# Changes to an antibody Fv designed against LldR

The starting design was an antibody Fv modelled against a largely helical patch of LldR, a DNA-binding transcriptional repressor from Hyphomicrobiales. All structures and effects on binding described here came from computational prediction, not from experiments.

Target sequence: MLIEGEMAYLAAERWAPDDMARLETALANMSREEDELGTVDEDLAFRAAIVAASHNKMGIAVYASKMPSIRIGMNMQRGVYKLLPKSRKPQGLKEHRAILDLIRDRKAAEVRDAIYNHISYFHSDLRRYG

Starting design: VH: EVQLVQSGRGLVRPGGSLRLSCAASGFSFSYSNMSWVRQGPGMGLEWVSTIWAGTGKTYYVDSVKGRFTISRDNSKDTLFLHMTSLRAEDTAVYYCAKESNSVDFAGTFVSWGQGTLVTVSS VL: DIVMTQSPSTLSASVGDRVTITCRASQSISDNLAWYQQKPGKAPKLLMYKASTLQTGVPSRFSGSGSGTEFTLTISSLQTDDFATYYCQKQGKRTRTFGPGTKVEIK

Predicted complex (target, then binder):
């Protein structure tokens, strides 16, 4: 999604210590001991933390208006992943960690590209199984 | 500097109730997972409860489920533990603790309060 | 629930001794293990996380190893400041579990 990519770009440029604390804690809360399902709330908290770290009021407002649709899509996505063999399930935590590291290192163009590739990979995989 | 300043000691009869508080400063309290850890007289450490930042999800050790409630007030940077149906075995020093924000440190206690002695006796 | 055990429960040692403390988990916890030091009347202090990574400010005489179910904390040359009780702790995002502790006493 282009808005998330642009918000991550700005987050990399603009994050302050409170934003980084929020991002890191949201990522830590996504790492699960066992159950990959039921992490929608934690995944959304991570994405919301990126958008907040952009400090772009219009982008924050637009993202908030889309949150119900994003949640529905994520719940459907996780339902499909439950049916996949273990070897074909996505490595979402690893990918989110890479995004956080790029934001921390202020690599704005790179994190925008990483989010684009993350979204594109998911759409390609979903078409194959959907 | 991270500081966690806890409420003073409590003396309570069995079956009673008590609310502990922990005032935080020097860090982003709203975005930190916070925990309570207790230590009975001459005993080891026992994790009691955790409240997550963001979603506010809460977790408890089995022995306190249904009796203890962890909560936070982010507007006052304060952590609480509301204890009910107290028993003699709940007698302990109760520490509030800040968890690390880092994924690599997940579930570690990087800063601790001074401790609050809770005594449950007749 | 994962049970954590430690051995020995008490250890007597002299300054300069090499000290090794063992922590065992009832199930594999990968490298998700932390170590704490606690002196009487004081709050615990984080020493190590992820089995082997030193917390900032901890002296290099402390080291850790292990993964899966068995972990060790080693003090290469015991100092007077190191007489304390040591706890291992399973790192987790939902629950945390401490070992029962190992007391290191002056001989």
């Amino acid at each position: 999604m282009l808005i998330e990519g642009e918000m991550a770009y700005l987050a990399a440029e603009r994050w302050a210590p409170d934003d980084m604390a929020r991002l890191e804690t949201a990522l830590a809360n996504m790492s699960r001991e066992e159950d990959e399902l039921g992490t929608v709330d934690e995944d959304l908290a991570f994405r919301a933390a990126i958008v907040a770290a952009s400090h772009n009021k219009m982008g924050i407002a637009v993202y908030a208006s889309k949150m119900p649709s994003i949640r529905i899509g994520m719940n459907m996505q996780r339902g499909v992943y439950k049916l996949l063999p273990k070897s074909r399930k996505p490595q979402g935590l690893k990918e989110h960690r890479a995004i956080l590291d790029l934001i921390r290192d202020r690599k704005a163009a790179e994190v925008r590209d990483a989010i684009y590739n993350h979204i594109s990979y998911f759409h390609s995989d979903l078409r194959r199984y959907g | 500097e991270v500081q966690l300043v806890q409420s003073g000691r409590g003396l309570v009869r069995p079956g009673g109730s008590l609310r502990l508080s922990c005032a935080a400063s020097g860090f982003s309290f709203s975005y930190s997972n916070m925990s309570w850890v207790r230590q009975g007289p001459g005993m080891g450490l026992e994790w009691v409860s955790t409240i997550w930042a963001g979603t506010g999800k809460t977790y408890y050790v089995d022995s306190v489920k249904g009796r203890f409630t962890i909560s936070r007030d982010n507007s006052k940077d304060t952590l609480f533990l509301h204890m009910t149906s107290l028993r003699a075995e709940d007698t302990a020093v109760y520490y509030c603790a800040k968890e690390s924000n880092s994924v690599d440190f997940a579930g570690t206690f990087v800063s601790w309060g001074q401790g609050t002695l809770v005594t449950v006796s007749s | 629930d994962i049970v954590m055990t430690q051995s020995p429960s008490t250890l007597s040692a002299s300054v300069g001794d090499r000290v090794t403390i063992t922590c065992r988990a009832s199930q594999s916890i990968s490298d998700n293990l932390a170590w704490y030091q606690q002196k009487p009347g004081k709050a615990p202090k984080l020493l190590m996380y992820k089995a082997s990574t030193l917390q900032t400010g901890v002296p290099s005489r402390f080291s850790g190893s292990g993964s899966g179910t068995e972990f060790t904390l080693t003090i290469s040359s015991l100092q007077t400041d190191d007489f304390a009780t040591y706890y291992c702790q399973k790192q987790g995002k939902r629950t945390r579990t401490f070992g029962p502790g190992t007391k290191v006493e002056i001989k």

Binder residues are marked HC (heavy chain) or LC (light chain) and numbered sequentially along each chain, not by an antibody scheme.

The heavy chain made most of the contacts. In CDR-H1, HC S28, Y31 and N33 lay along the target from D18 to N29. In CDR-H2, HC W52, T55 and K57 gathered around the target's acidic D41 and E42. From CDR-H3, HC N101 hydrogen-bonded to target T25, HC V103 rested on target L27 and A28, and HC D104 formed a salt bridge with target R97. LC K93 lay against target M30, S31 and R32.

## LC Q91Y

The first design, LC Q91Y in CDR-L3, ranked far better than the start and became the current lead. The glutamine had only grazed target E33, and the tyrosine made no lasting target contact. The gains appeared in the other chain: HC T55 packed against and hydrogen-bonded to target E42, and HC K57 formed a salt bridge with target E33. The larger ring may have helped indirectly by adjusting how the loops sat.

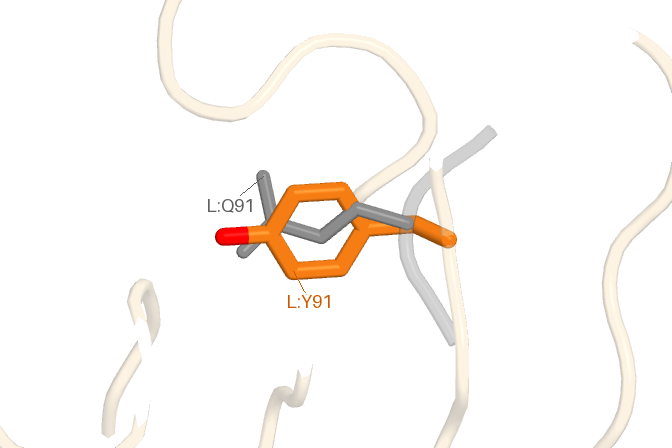
LC Q91Y, with the old side chain gray and the new one orange; target residues, blue in the close-ups, are too distant to appear here. Here and below, any dashes link polar atoms that lie close in one sampled model; the text goes by what most predictions agree on, which may be fewer bonds.

## HC T55L

HC T55L in CDR-H2 brought a large predicted loss. Leucine still touched target D41 but gave up threonine's packing and hydrogen bond with target E42. Nearby, HC K57 lost its bonds to target D41 and the G38 backbone. A small hydroxyl-bearing side chain seemed to suit this acidic patch better than a larger hydrocarbon.

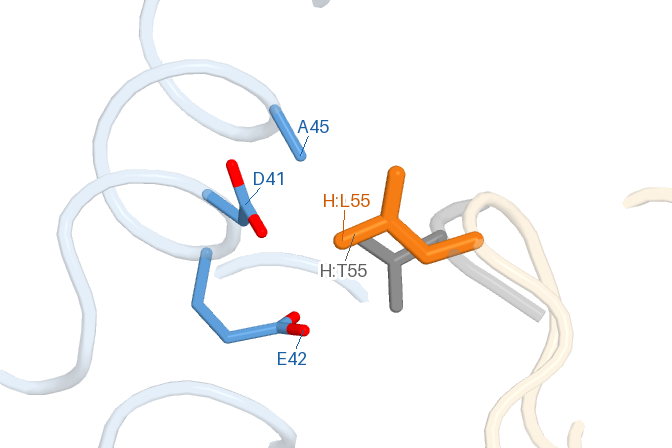
HC T55L beside target D41, E42 and A45.

## HC Y31R

With HC Y31R in CDR-H1, the design ranked far worse than the current lead. Tyrosine had rested on target A21 and R22, with a backbone hydrogen bond to target T25. The arginine design could not be placed reliably, so repulsion from the positive target R22 was a plausible cause but remained a guess.

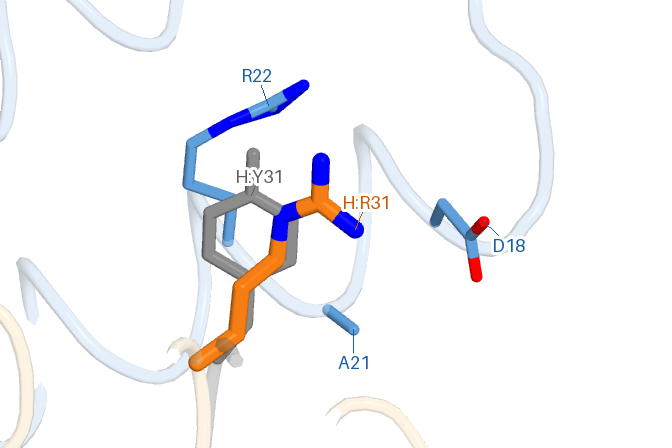
HC Y31R with target D18, A21 and R22.

## HC F105Y

Adding a hydroxyl in CDR-H3 through HC F105Y left predicted binding about the same. Neither ring made steady contact with the target, so the new group presumably had little to engage. Phenylalanine stayed.

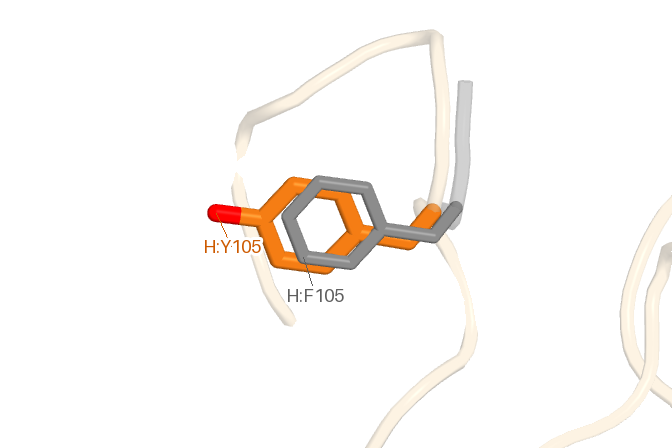
HC F105Y, with no target residue near enough to show.

## LC S30G

LC S30G in CDR-L1 came out roughly level with the current lead and was not kept. Neither serine nor glycine engaged the target consistently, which suggested that this side chain contributed little to the interface.

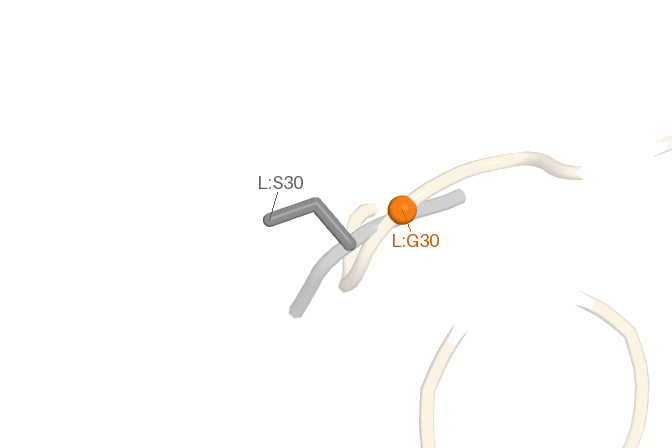
LC S30G, with no target residue within drawing range.

## HC F109A

The HC F109A design was a much poorer predicted binder. This CDR-H3 position had no stable target contact before or after the change. Even so, HC T55 lost its packing on target E42, and HC K57 lost its bonds to target E33 and G38. New packing by HC V103 and LC K93 did not compensate. The phenylalanine probably supported the antibody's own structure, where alanine would leave a gap.

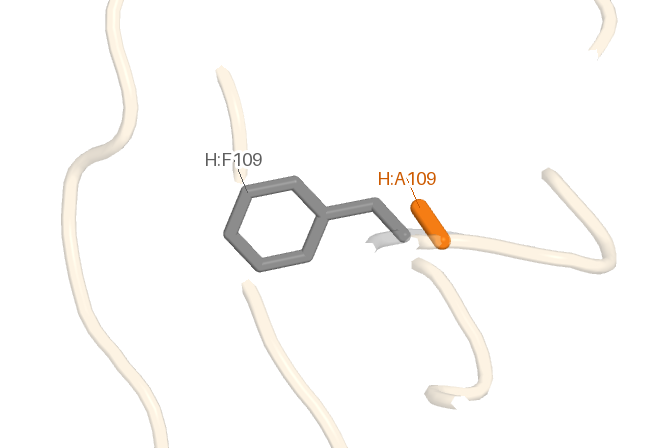
HC F109A, too far from the target for any of its residues to appear.

## HC K57S

In CDR-H2, HC K57S was predicted to impair binding severely. Lysine had formed salt bridges with target E33, D41 and E42 and a hydrogen bond to the backbone of target G38. No dependable pose emerged with serine, which likely lacked both the reach and the positive charge to tie this acidic cluster to the antibody.

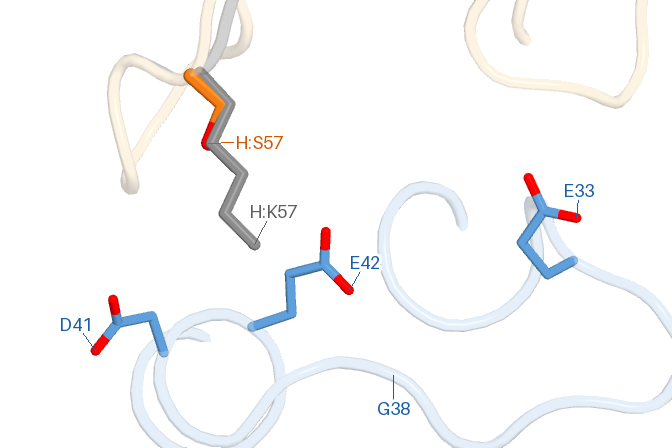
HC K57S with target E33, G38, D41 and E42.

## HC Y31D

HC Y31D ranked about the same as the current lead. Aspartate kept the packing on target R22 and added a salt bridge to it, while HC N101 picked up contacts with target A21 and T25, which tyrosine had touched. However, HC S28 lost its hydrogen bond to target D18, and HC K57 lost bonds to target G38 and D41.

The gains and losses appeared to cancel, and tyrosine was retained. Still, aspartate fared much better here than arginine, as might be expected beside a positive target residue.

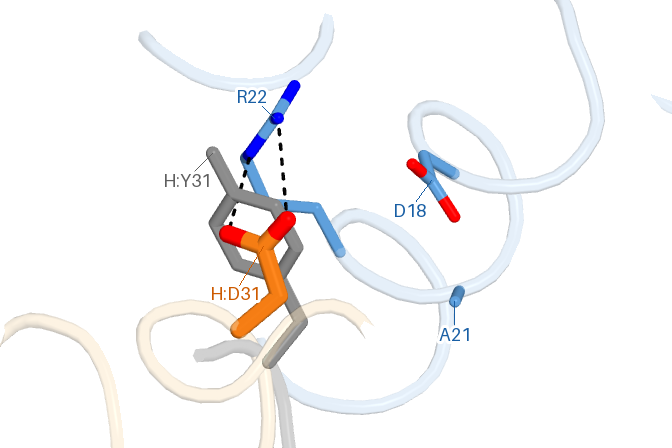
HC Y31D alongside target D18, A21 and R22.

## HC G107Y

HC G107Y in CDR-H3 came out far behind in the prediction. Glycine had only brushed target R32, whereas tyrosine hydrogen-bonded to target N29 and the backbone of A28 and N29. But HC W52 lost its packing on target R32, and HC K57 lost its bonds to target E33 and G38. Making room for the ring apparently disturbed more valuable contacts than it created.

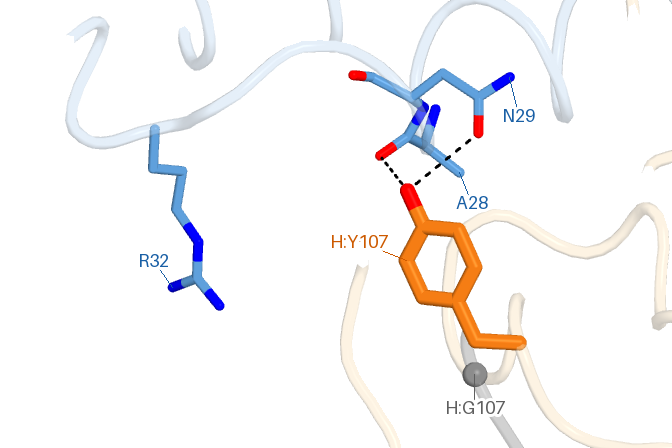
HC G107Y near target A28, N29 and R32.

## HC V103L

Lengthening a CDR-H3 side chain with HC V103L made no clear difference to predicted binding. Valine had rested on target L27 and A28, while leucine touched target L27 and R97. This looked like an even trade between hydrophobic side chains, and valine remained.

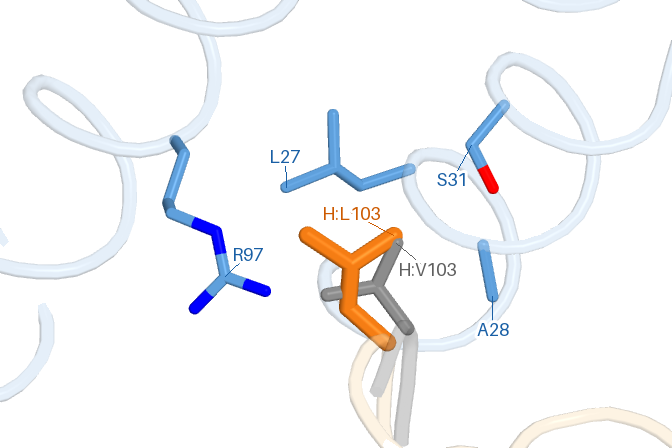
HC V103L facing target L27, A28, S31 and R97.

## HC N33F

A large predicted loss followed HC N33F in CDR-H1. Asparagine had hydrogen-bonded to target N29, which a phenylalanine side chain cannot do. The new complex was too uncertain to interpret, though the missing bond and the added bulk could both have contributed.

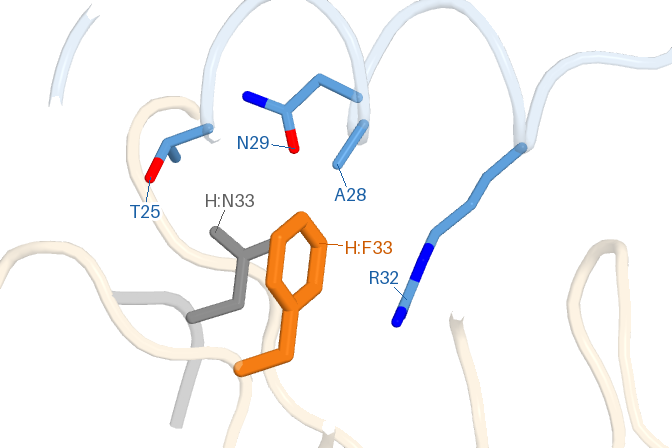
HC N33F with target T25, A28, N29 and R32.

## HC V103Q

The HC V103Q design ranked worse than the current lead. Glutamine kept valine's contact with target L27 but lost the one with target A28. Since leucine had been tolerated, the position seemed to prefer a hydrophobic side chain to a polar amide against these nonpolar residues.

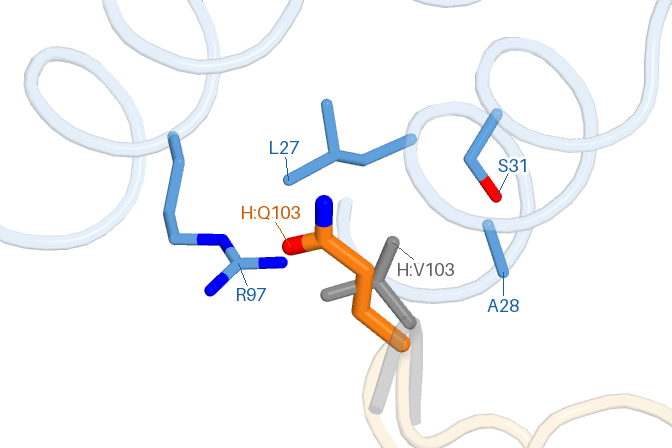
HC V103Q beside target L27, A28, S31 and R97.

## HC S28D

HC S28D in CDR-H1 produced a far poorer predicted binder. Serine had hydrogen-bonded to target D18, and the prediction gave no trustworthy placement with aspartate. Replacing a hydrogen bond donor with a negative charge next to another aspartate probably turned attraction into repulsion.

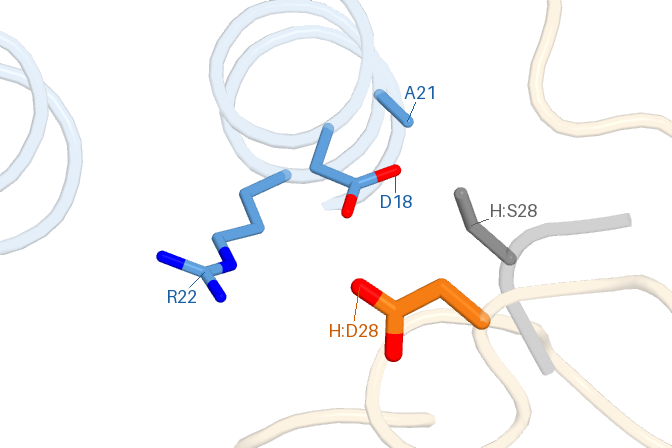
HC S28D near target D18, A21 and R22.

## LC T95I

LC T95I in CDR-L3 was predicted to improve binding, and it joined LC Q91Y in the current lead. Neither threonine nor isoleucine held a steady contact with the target. Elsewhere, HC V103 gained packing against target R97. That hinted at an indirect effect, but the contacts did not explain how it arose.

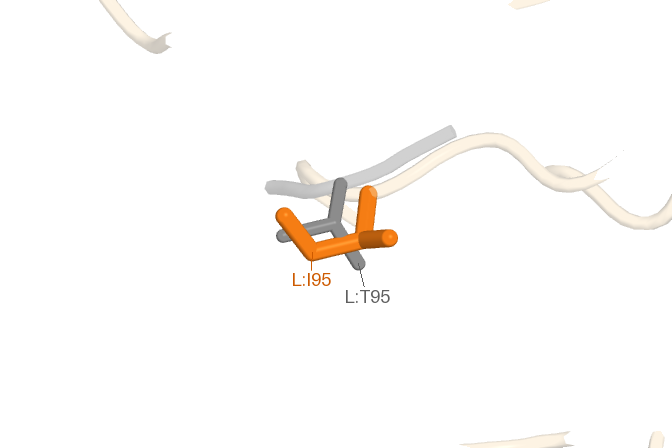
LC T95I, with no target residue close enough to draw.

## HC N101I

Against the updated lead, HC N101I in CDR-H3 came out behind in the prediction. Asparagine's hydrogen bond to target T25 gave way to isoleucine packing on target A21. The small nonpolar contact seemed an inadequate replacement for a polar partner to the threonine.

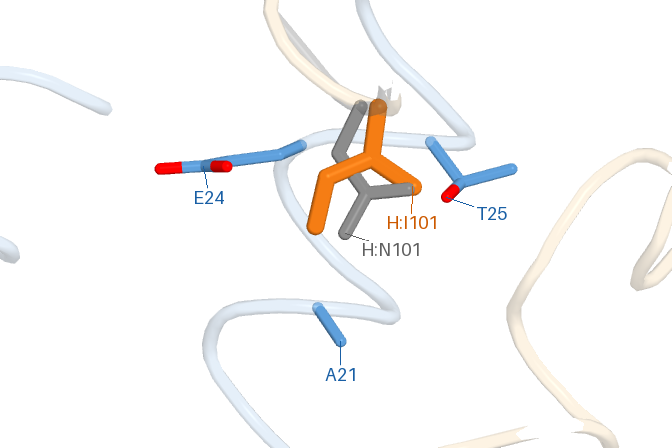
HC N101I with target A21, E24 and T25.

## LC G92H

LC G92H in CDR-L3 ranked worse. Glycine had lightly touched target S31 and R32, but histidine found no stable partner on the target. HC K57 exchanged its hydrogen bond to target G38 for one to target T39, and HC E99 lost its salt bridge with target R32. The larger residue may have shifted the neighbouring loops.

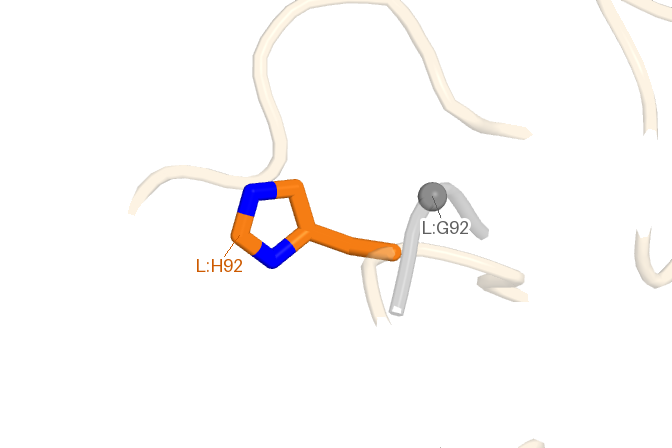
LC G92H, with no target residue near enough to appear.

## LC R96L

LC R96L in CDR-L3 gave a predicted gain and was added to the current lead. Arginine had placed a positive charge close to target R32. Neutral leucine only skimmed that residue, so relief of repulsion was the likeliest explanation. Meanwhile, HC N101 took over packing on target A21 and a backbone hydrogen bond to target T25 from HC Y31. HC V103 left target R97 and gained a backbone hydrogen bond to target E24.

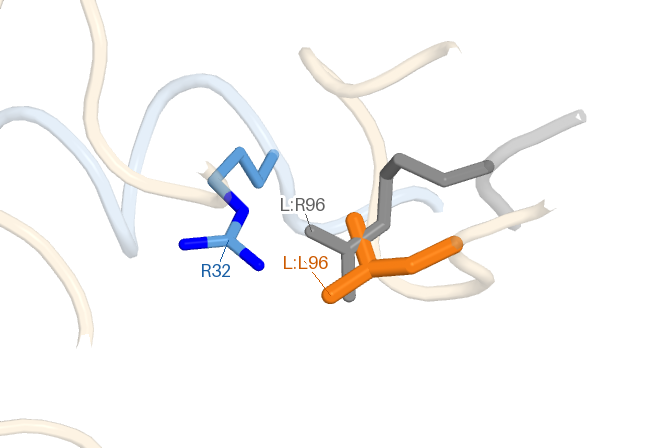
LC R96L next to target R32.

## The design with LC Q91Y, T95I and R96L

The best design overall combined LC Q91Y, T95I and R96L. It ranked far better than the start, and its interface was predicted with confidence. All the retained changes lay in CDR-L3, yet none made substantial contact with the target.

Final design: VH: EVQLVQSGRGLVRPGGSLRLSCAASGFSFSYSNMSWVRQGPGMGLEWVSTIWAGTGKTYYVDSVKGRFTISRDNSKDTLFLHMTSLRAEDTAVYYCAKESNSVDFAGTFVSWGQGTLVTVSS VL: DIVMTQSPSTLSASVGDRVTITCRASQSISDNLAWYQQKPGKAPKLLMYKASTLQTGVPSRFSGSGSGTEFTLTISSLQTDDFATYYCQKYGKRILTFGPGTKVEIK

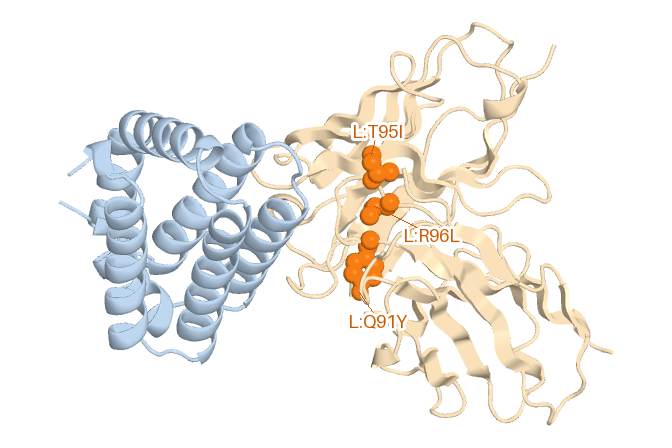
The final complex, with the target pale blue, the binder pale orange and the side chains changed from the start shown as orange spheres.

## What this target wanted from a binder

The predictions favored a long, positive side chain at HC K57, facing target E33, D41 and E42. They also favored small polar residues at HC S28, N33, T55 and N101, which hydrogen-bonded to target D18, N29, E42 and T25, respectively. HC 103 did best with valine or leucine against target L27, and HC 31 accepted tyrosine or aspartate beside target R22.

The final interface also included packing by HC W52 and salt bridges from HC E99 to target R32, HC D104 to target R97, and LC R94 to target E33 and E34, although these binder positions were never varied. In supporting roles, the predictions preferred tyrosine at LC 91 and hydrophobic residues at LC 95 and 96.

The choices to avoid were like charges near target D18, R22 or R32, hydrophobic replacements for the small hydrogen-bonding residues, bulky rings at HC G107 or LC G92, and removal of the HC F109 ring. Overall, the predictions favored preserving the heavy chain's polar network while adjusting the light-chain loop beside it.